An arginine on a helix of the target, the spermine/spermidine acetyltransferase of Sphingobacterium, met aromatic residues from the CDR3 loop of the starting nanobody. The site extended from this helix to nearby loops and strands. All structures and binding changes described here were predicted by computation, not observed in experiments.

Target sequence: MIPIVYRRAMESDLTFLLDLLLKTMTQHLIAAALPTTRDSHLQRIKYKFEHAAIIEYNHIPIGLLKTEKGRAHIELIQIQIDPRYQGKGLGKKILKDLINEAIYEGKSISLHVLKTNKAQKLYFSLGFEIIGEDEHSYHMKYSNKDKILKNRSAL

Starting nanobody, the first parent sequence: EVQLVESGGGLVQPGRSLTLSCAASGFALSDYRSGWYRQAPGKQRELVAAIQGEDINYADSVKGRFTISRDNAKNSIYLQMNSLRPEDTALYYCAAYDFRRYKMYWGQGTQVTVSS

Folding the sequences together gives this model.
């Protein structure tokens, strides 16, 4: 059993989060010609920081999960896992947990992902679909009961 | 629809002042990193000043001369430009950065020309 725990992010986590984003985002942002300085990463971390949670594995901080949850919709703003903990199925488990929450509550989930980021393959495999595109990113969405209900109603 | 509209540019003599304004619609500027960039002919667009919450950054070349401010009620940012120099001559753009979409939004620009 993988003991994943989420806790509210605090100001004391900023050093960890800066290092995390430098490791996980910088190469994709360079490919998109977007800002990659430590100050730019700090500003991304502070964006809607009240929605940020630290992902802990065996009591060790390993990542960031930032979601904004509304009545009908969950926006997955950020998900980053320390590279030393990637490839272990943790990202998939975290996303499946979020999908199960959305299904239980009758909500959809959306996210934006940089076009160079291979995480797109994971999102596709979990049932996310591209619903929009900007210069550097795809807008992807997991449609829930409304899509399933509409399909059954059409029969 | 996101829109940024700049105003306040013009022709001024060296040592004088100008205030640039940028009004936003379609989103709240207070939720995003916003600011001013400039591009002189034949040069790359460069940051002049940015504001996000209480965090303010200035380019070294304008520190002490330029001041960025935000009025949340008018959904606007301003650039007070004092002690203008010929090298400040450029097309000045209002910009906002959407961290979710990884996208910069740009205004159309307002020309500032500093010459005798």
């Amino acid at each position: 059993m993988i003991p994943i725990v989420y806790r509210r992010a605090m100001e004391s986590d900023l050093t960890f989060l800066l290092d995390l984003l430098l490791k996980t985002m910088t190469q994709h942002l360079i490919a998109a010609a977007l800002p990659t300085t430590r100050d730019s990463h700090l500003q991304r971390i502070k964006y809607k920081f009240e929605h940020a949670a630290i992902i802990e594995y065996n009591h060790i901080p390993i990542g960031l999960l930032k979601t904004e949850k509304g009545r009908a919709h969950i926006e997955l703003i950020q998900i980053q896992i320390d590279p030393r903990y990637q490839g272990k199925g943790l990202g998939k488990k975290i996303l499946k947990d979020l999908i199960n929450e959305a299904i239980y509550e009758g909500k959809s989930i959306s996210l934006h992902v940089l076009k160079t980021n291979k995480a797109q393959k994971l999102y596709f495999s979990l049932g996310f679909e591209i619903i929009g595109e900007d210069e550097h990113s795809y807008h992807m969405k997991y449609s829930n009961k409304d899509k399933i209900l509409k399909n059954r109603s059409a029969l | 629809e996101v829109q940024l509209v700049e105003s306040g540019g013009g022709l001024v003599q060296p040592g004088r002042s100008l205030t640039l304004s940028c009004a936003a619609s379609g989103f709240a500027l207070s939720d995003y990193r916003s600011g001013w960039y400039r591009q002189a002919p034949g040069k790359q667009r460069e940051l002049v000043a940015a504001i996000q919450g209480e965090d303010i950054n200035y380019a070294d070349s304008v520190k002490g001369r330029f001041t960025i401010s935000r009025d949340n009620a008018k959904n606007s940012i301003y650039l007070q430009m004092n002690s203008l120099r010929p090298e400040d001559t450029a097309l000045y753009y209002c910009a906002a950065y959407d961290f979710r979409r990884y996208k910069m939004y740009w205004g159309q620009g307002t020309q500032v020309t500093v010459s005798s």

## Design 1: Y102E

Y102E in CDR3 was predicted to bind far worse than the parent sequence. Binder Tyr102 had rested against target Met25, Arg44, His112 and Leu114, whereas the glutamate variant could not be placed reliably. A charged group probably suited this partly nonpolar surface less well than a broad ring.

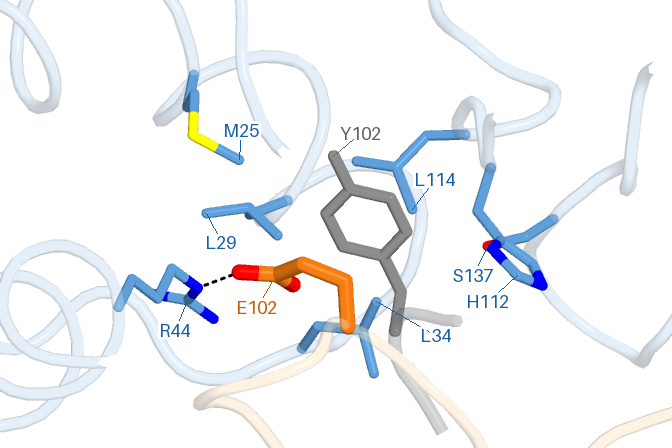
Y102E is shown with the old side chain in gray, the new one in orange, and target residues including Met25, Arg44, His112 and Leu114 in blue. Here and below, any dashes link polar atoms that lie close in one sampled model; a bond that most other predictions lack is treated as absent in the text.

## Design 2: N57T

With N57T in CDR2, predicted affinity rose sharply. Binder Asn57 had only grazed target Asp39 and Gln43, and threonine made no persistent contact, but binder Asp31 gained a salt bridge to target Lys48. The local contacts did not explain the size of the gain. This design became the parent sequence.

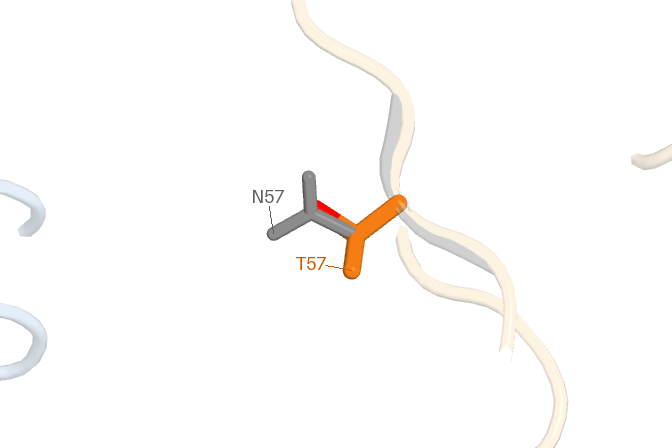
N57T is shown with the old binder overlaid on the new pose and no target residue close enough to draw.

## Design 3: Q52F

Q52F in CDR2 was predicted to be damaging. Binder Gln52 had hydrogen-bonded to the backbone of target Gln43. Phenylalanine lay against target Gln43, Lys46 and Tyr47 but could not form that bond, and the salt bridge from binder Asp31 was also lost. The added packing apparently did not make up for these polar contacts.

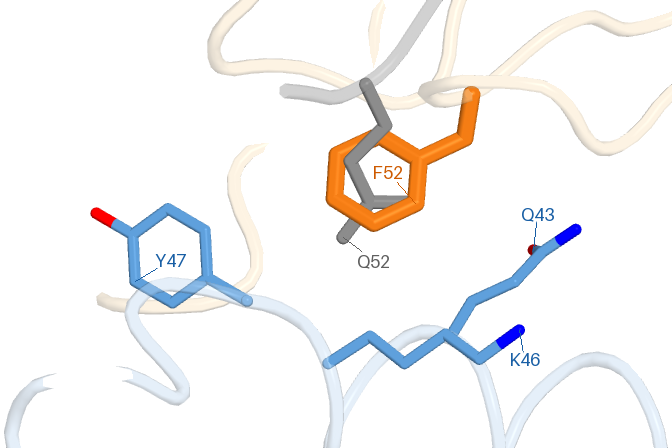
Q52F is shown with target Gln43, Lys46 and Tyr47.

## Design 4: Q52N

Predicted affinity was far lower with Q52N, and no dependable binding geometry emerged. Asparagine kept the amide but was one carbon shorter, which may have put the backbone of target Gln43 out of reach.

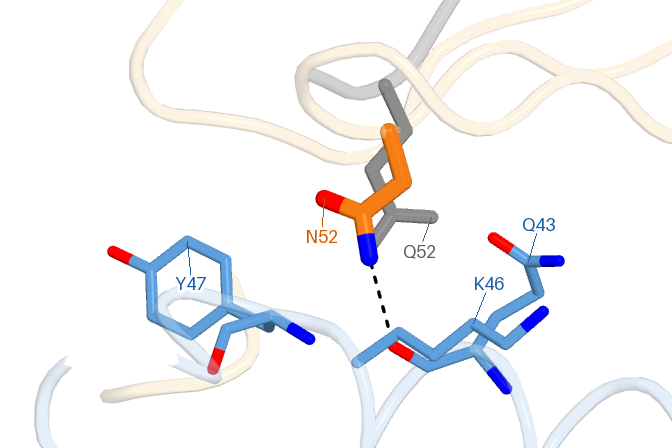
Q52N is shown beside target Gln43, Lys46 and Tyr47.

## Design 5: D31Q

D31Q in CDR1 was predicted to bind far worse. The neutral glutamine gave up the salt bridge to target Lys48 and only brushed target Tyr47. Binder Gln52 also lost its hydrogen bond and binder Tyr102 changed partners, suggesting that the effect spread beyond one charge pair.

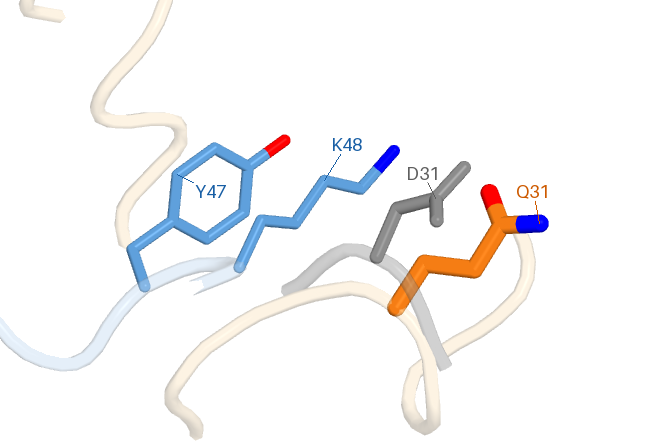
D31Q is shown with target Tyr47 and Lys48.

## Design 6: F99M

Predicted affinity fell steeply with F99M in CDR3. Binder Phe99 had covered target Gln43, Arg44 and Tyr47, with its backbone hydrogen-bonded to Arg44. The methionine variant had no well-defined placement, so a flexible hydrophobic chain seemed a poor substitute for the flat ring.

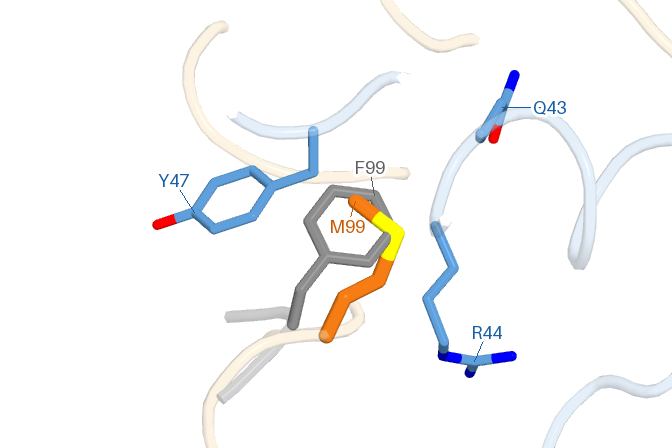
F99M is shown with target Gln43, Arg44 and Tyr47.

## Design 7: L29F

L29F in the binder's CDR1 was predicted to be tolerated, leaving binding about unchanged. Consistent with this, neither leucine nor phenylalanine made lasting contact with the target. The mutation was not carried forward.

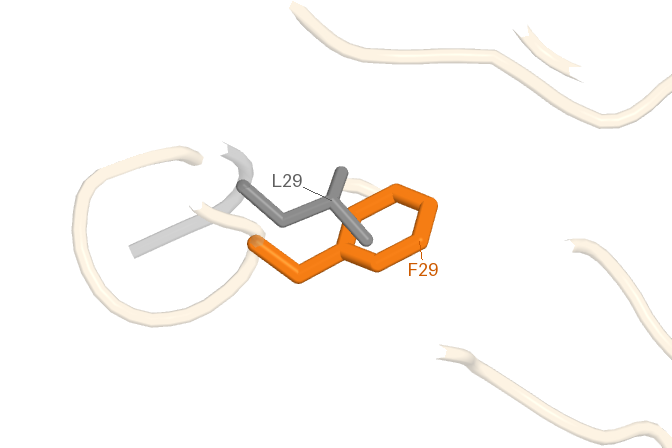
L29F is shown with no target residue near enough to draw.

## Design 8: Y102T

Y102T was predicted to be severely damaging. In the parent sequence, binder Tyr102 sat among target Met25, Leu29, Leu34, Arg44, Leu114 and Ser137. The variant adopted a different pose, with threonine hydrogen-bonded to the backbone of target Lys115 and touching Lys118 and Gln120. The small side chain probably could not anchor CDR3 in its former place.

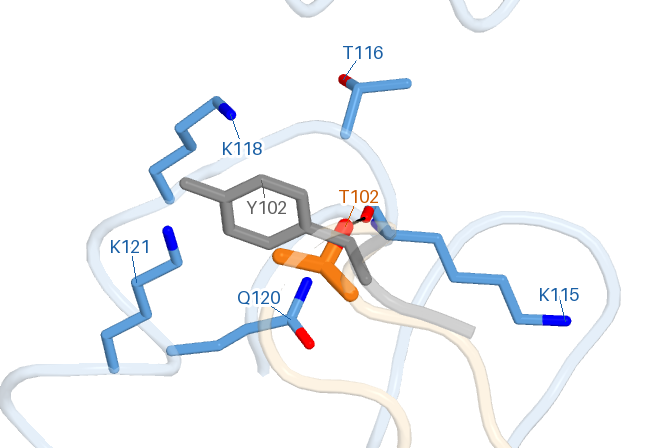
Y102T is shown with the old binder overlaid on the new pose, near target Lys115, Lys118 and Gln120.

## Design 9: D55Y

Predicted affinity was lower with D55Y in CDR2. Binder Asp55 had formed a salt bridge with target Lys46, whereas tyrosine found no stable partner. The pose shifted and binder Gln52 lost its packing against target Gln43, suggesting that the charge pair had helped position CDR2.

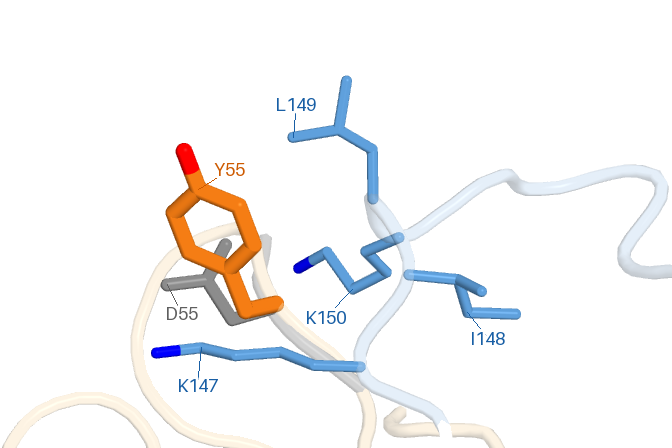
D55Y is shown with the old binder overlaid on the new pose, alongside target Lys147, Ile148, Leu149 and Lys150.

## Design 10: Y102S

Y102S was predicted to bind far worse, and its position on the target was uncertain. Serine retained a hydroxyl but presumably lacked the bulk to span target Met25, Leu29, Leu34 and Leu114 as tyrosine had.

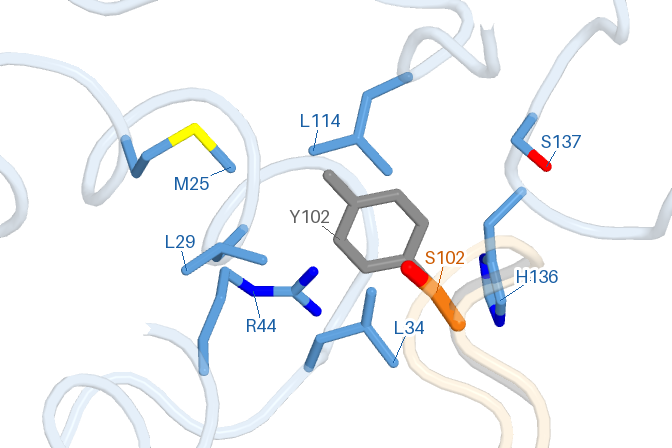
Y102S is shown overlaid on the earlier design's pose, with target residues including Met25, Leu29, Leu34 and Leu114.

## Design 11: Y102D

Y102D caused a large fall in predicted affinity and yielded no reliable model of the complex. Like glutamate, aspartate replaced the ring with a charge that was probably costly to bury among the target's methionine and leucines, even with target Arg44 nearby.

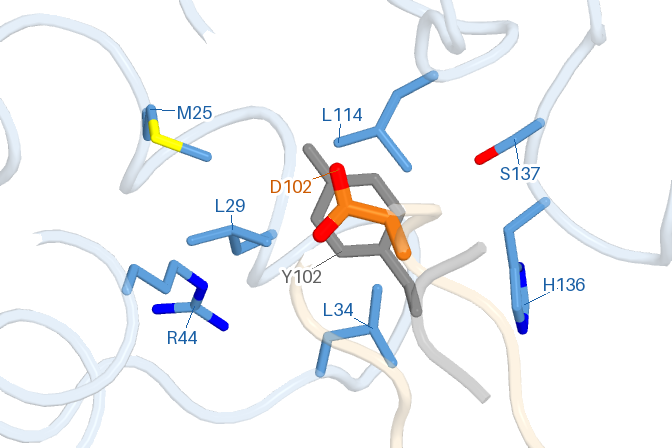
Y102D is shown with target residues including Met25, Leu34, Arg44 and Leu114.

## Design 12: D31E

D31E was predicted to bind worse. Glutamate preserved the charge but not the salt bridge to target Lys48, and made only glancing contact with target Tyr47. In this parent sequence, the pairing appeared to depend on side-chain length as well as charge.

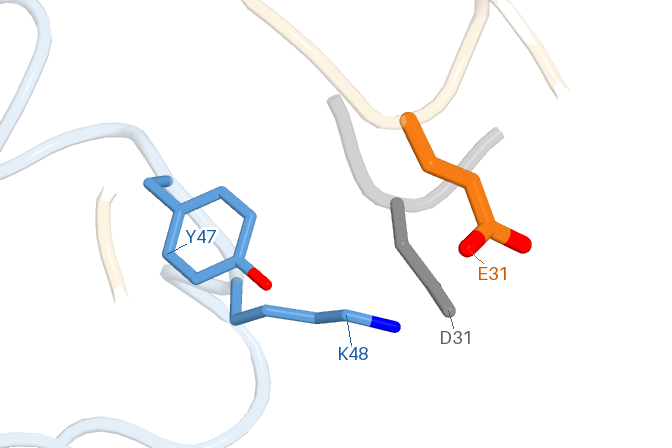
D31E is shown beside target Tyr47 and Lys48.

## Design 13: R100K

R100K in CDR3 was predicted to be highly damaging. Binder Arg100 had hydrogen-bonded to target Tyr47 and lain against Tyr47, Glu75 and His112, despite the like charge of target Lys48 nearby. Lysine held none of these contacts, the pose shifted, and binder Asp31 and Asp55 lost their salt bridges. The flat guanidinium group, with its several hydrogen-bond donors, probably mattered more than charge alone.

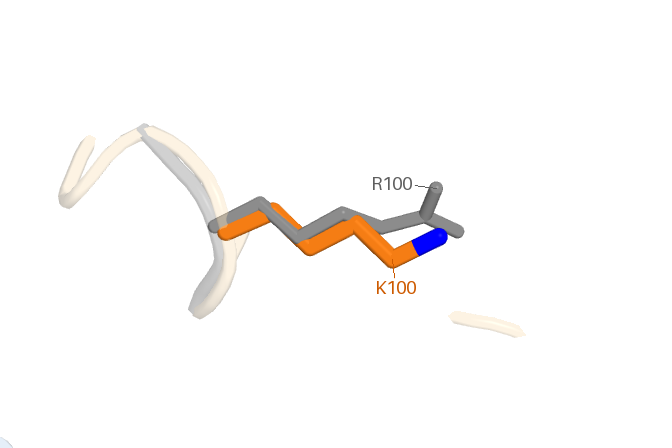
R100K is shown with the old binder overlaid on the new pose and no target residue within drawing range.

## Design 14: Y102I

Predicted affinity was far lower with Y102I, and the nanobody could not be positioned with confidence. Hydrophobicity alone seemed insufficient, as the short, branched isoleucine probably could not reproduce the ring's fit between target Met25 and Leu114.

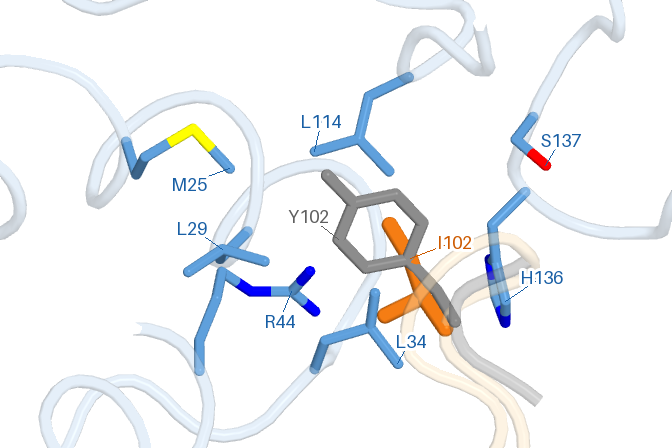
Y102I is shown overlaid on the earlier design's pose, with target residues including Met25, Leu29, Leu34 and Leu114.

## Design 15: Y97E

Y97E in CDR3 was predicted to be advantageous. Binder Tyr97 made only marginal contact with target Arg44 in the parent sequence, whereas glutamate formed a salt bridge with it and leaned on target Pro35. Target Asp39 gained a salt bridge from binder Arg33 and a hydrogen bond from binder Thr57, while binder Asp55 gained a hydrogen bond to target Gln43. These additions apparently outweighed the loss of salt bridges from binder Asp31 to target Lys48 and from binder Arg101 to target Asp134. N57T+Y97E became the parent sequence.

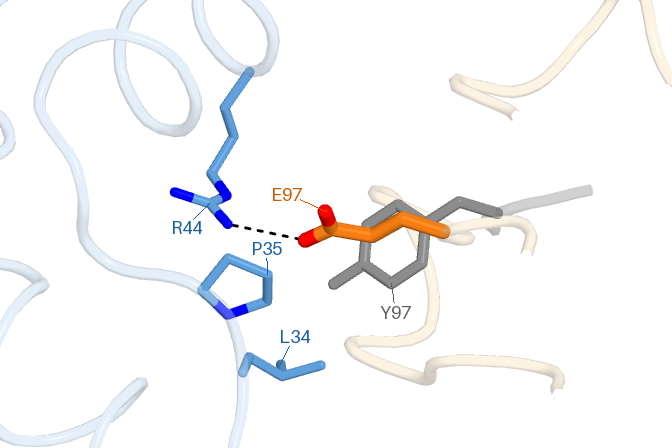
Y97E is shown with target Leu34, Pro35 and Arg44.

## Design 16: R33N

Predicted affinity fell with R33N in CDR1. Binder Arg33 had paired with target Asp39 and rested on target Gln43, while the shorter, neutral asparagine scarcely reached Gln43. Binder Thr57 switched its hydrogen bond from target Asp39 to Gln43, and binder Asp55 lost its own bond to Gln43. New packing by binder Tyr37 and Gln52 did not appear to compensate.

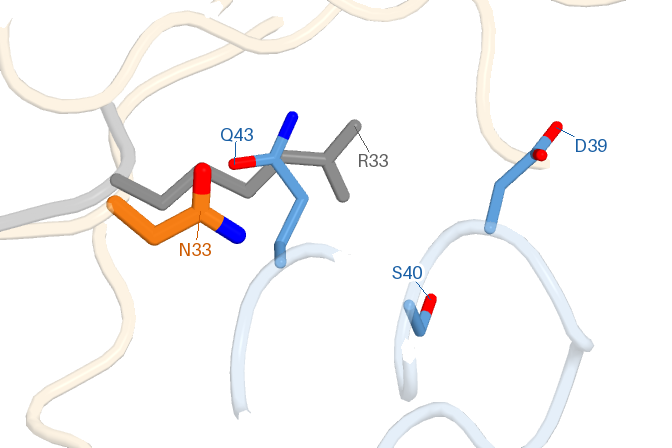
R33N is shown with target Asp39, Ser40 and Gln43.

## Design 17: F99D

F99D was predicted to bind far worse, with no trustworthy arrangement on the target. Aspartate removed the ring that had covered target Gln43, Arg44 and Tyr47. Together with the methionine result, this suggested a need for aromatic packing that a charge opposite to Arg44 could not meet.

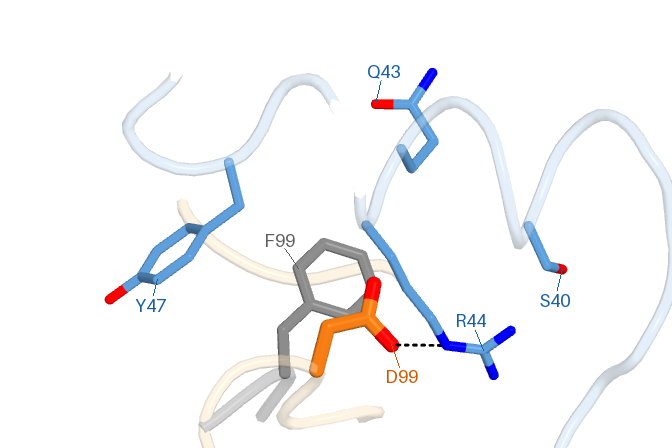
F99D is shown with target Ser40, Gln43, Arg44 and Tyr47.

## The resulting interface

The best design was N57T+Y97E, which had a confidently modelled interface and was predicted to bind far better than the starting nanobody.

Final sequence: EVQLVESGGGLVQPGRSLTLSCAASGFALSDYRSGWYRQAPGKQRELVAAIQGEDITYADSVKGRFTISRDNAKNSIYLQMNSLRPEDTALYYCAAEDFRRYKMYWGQGTQVTVSS

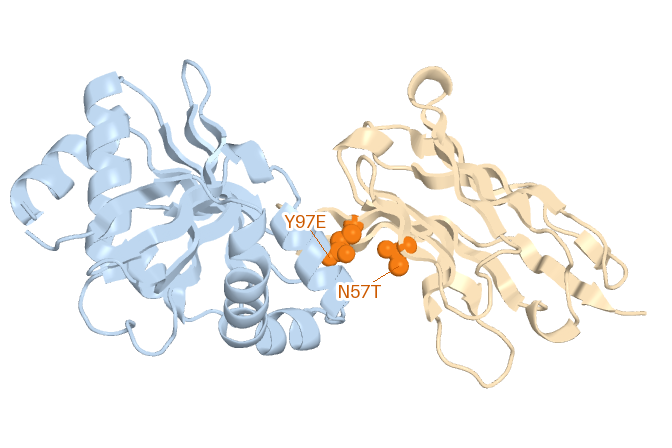
The whole final complex is shown with the target in pale blue, the binder in pale orange and the N57T+Y97E side chains as orange spheres.

The predictions favored aromatic anchors in the binder's CDR3: Tyr102 against target Met25, Leu29, Leu34, His112 and Leu114, and Phe99 across target Gln43, Arg44 and Tyr47. Beside them, they favored an acid at binder position 97 to pair with target Arg44, and arginine at position 100, which in the best design bonded to target Tyr47 and Glu68. Binder Arg101, Lys103 and Met104 also touched the target but were not varied.

Along the target helix, the predictions favored polar side chains matched in charge and reach. Binder Arg33 and Thr57 engaged target Asp39, binder Gln52 reached the backbone of target Gln43, and binder Asp55 paired with target Lys46. Aspartate was also preferred at binder position 31, although its salt bridge was absent from the best design.

The predictions argued against replacing either aromatic anchor with a non-aromatic residue, or trading the polar contacts at binder positions 52 and 55 for bulky rings. Even the conservative mutations Q52N, D31E and R100K lowered predicted affinity, suggesting that this site demanded a matching length and shape as well as matching chemistry.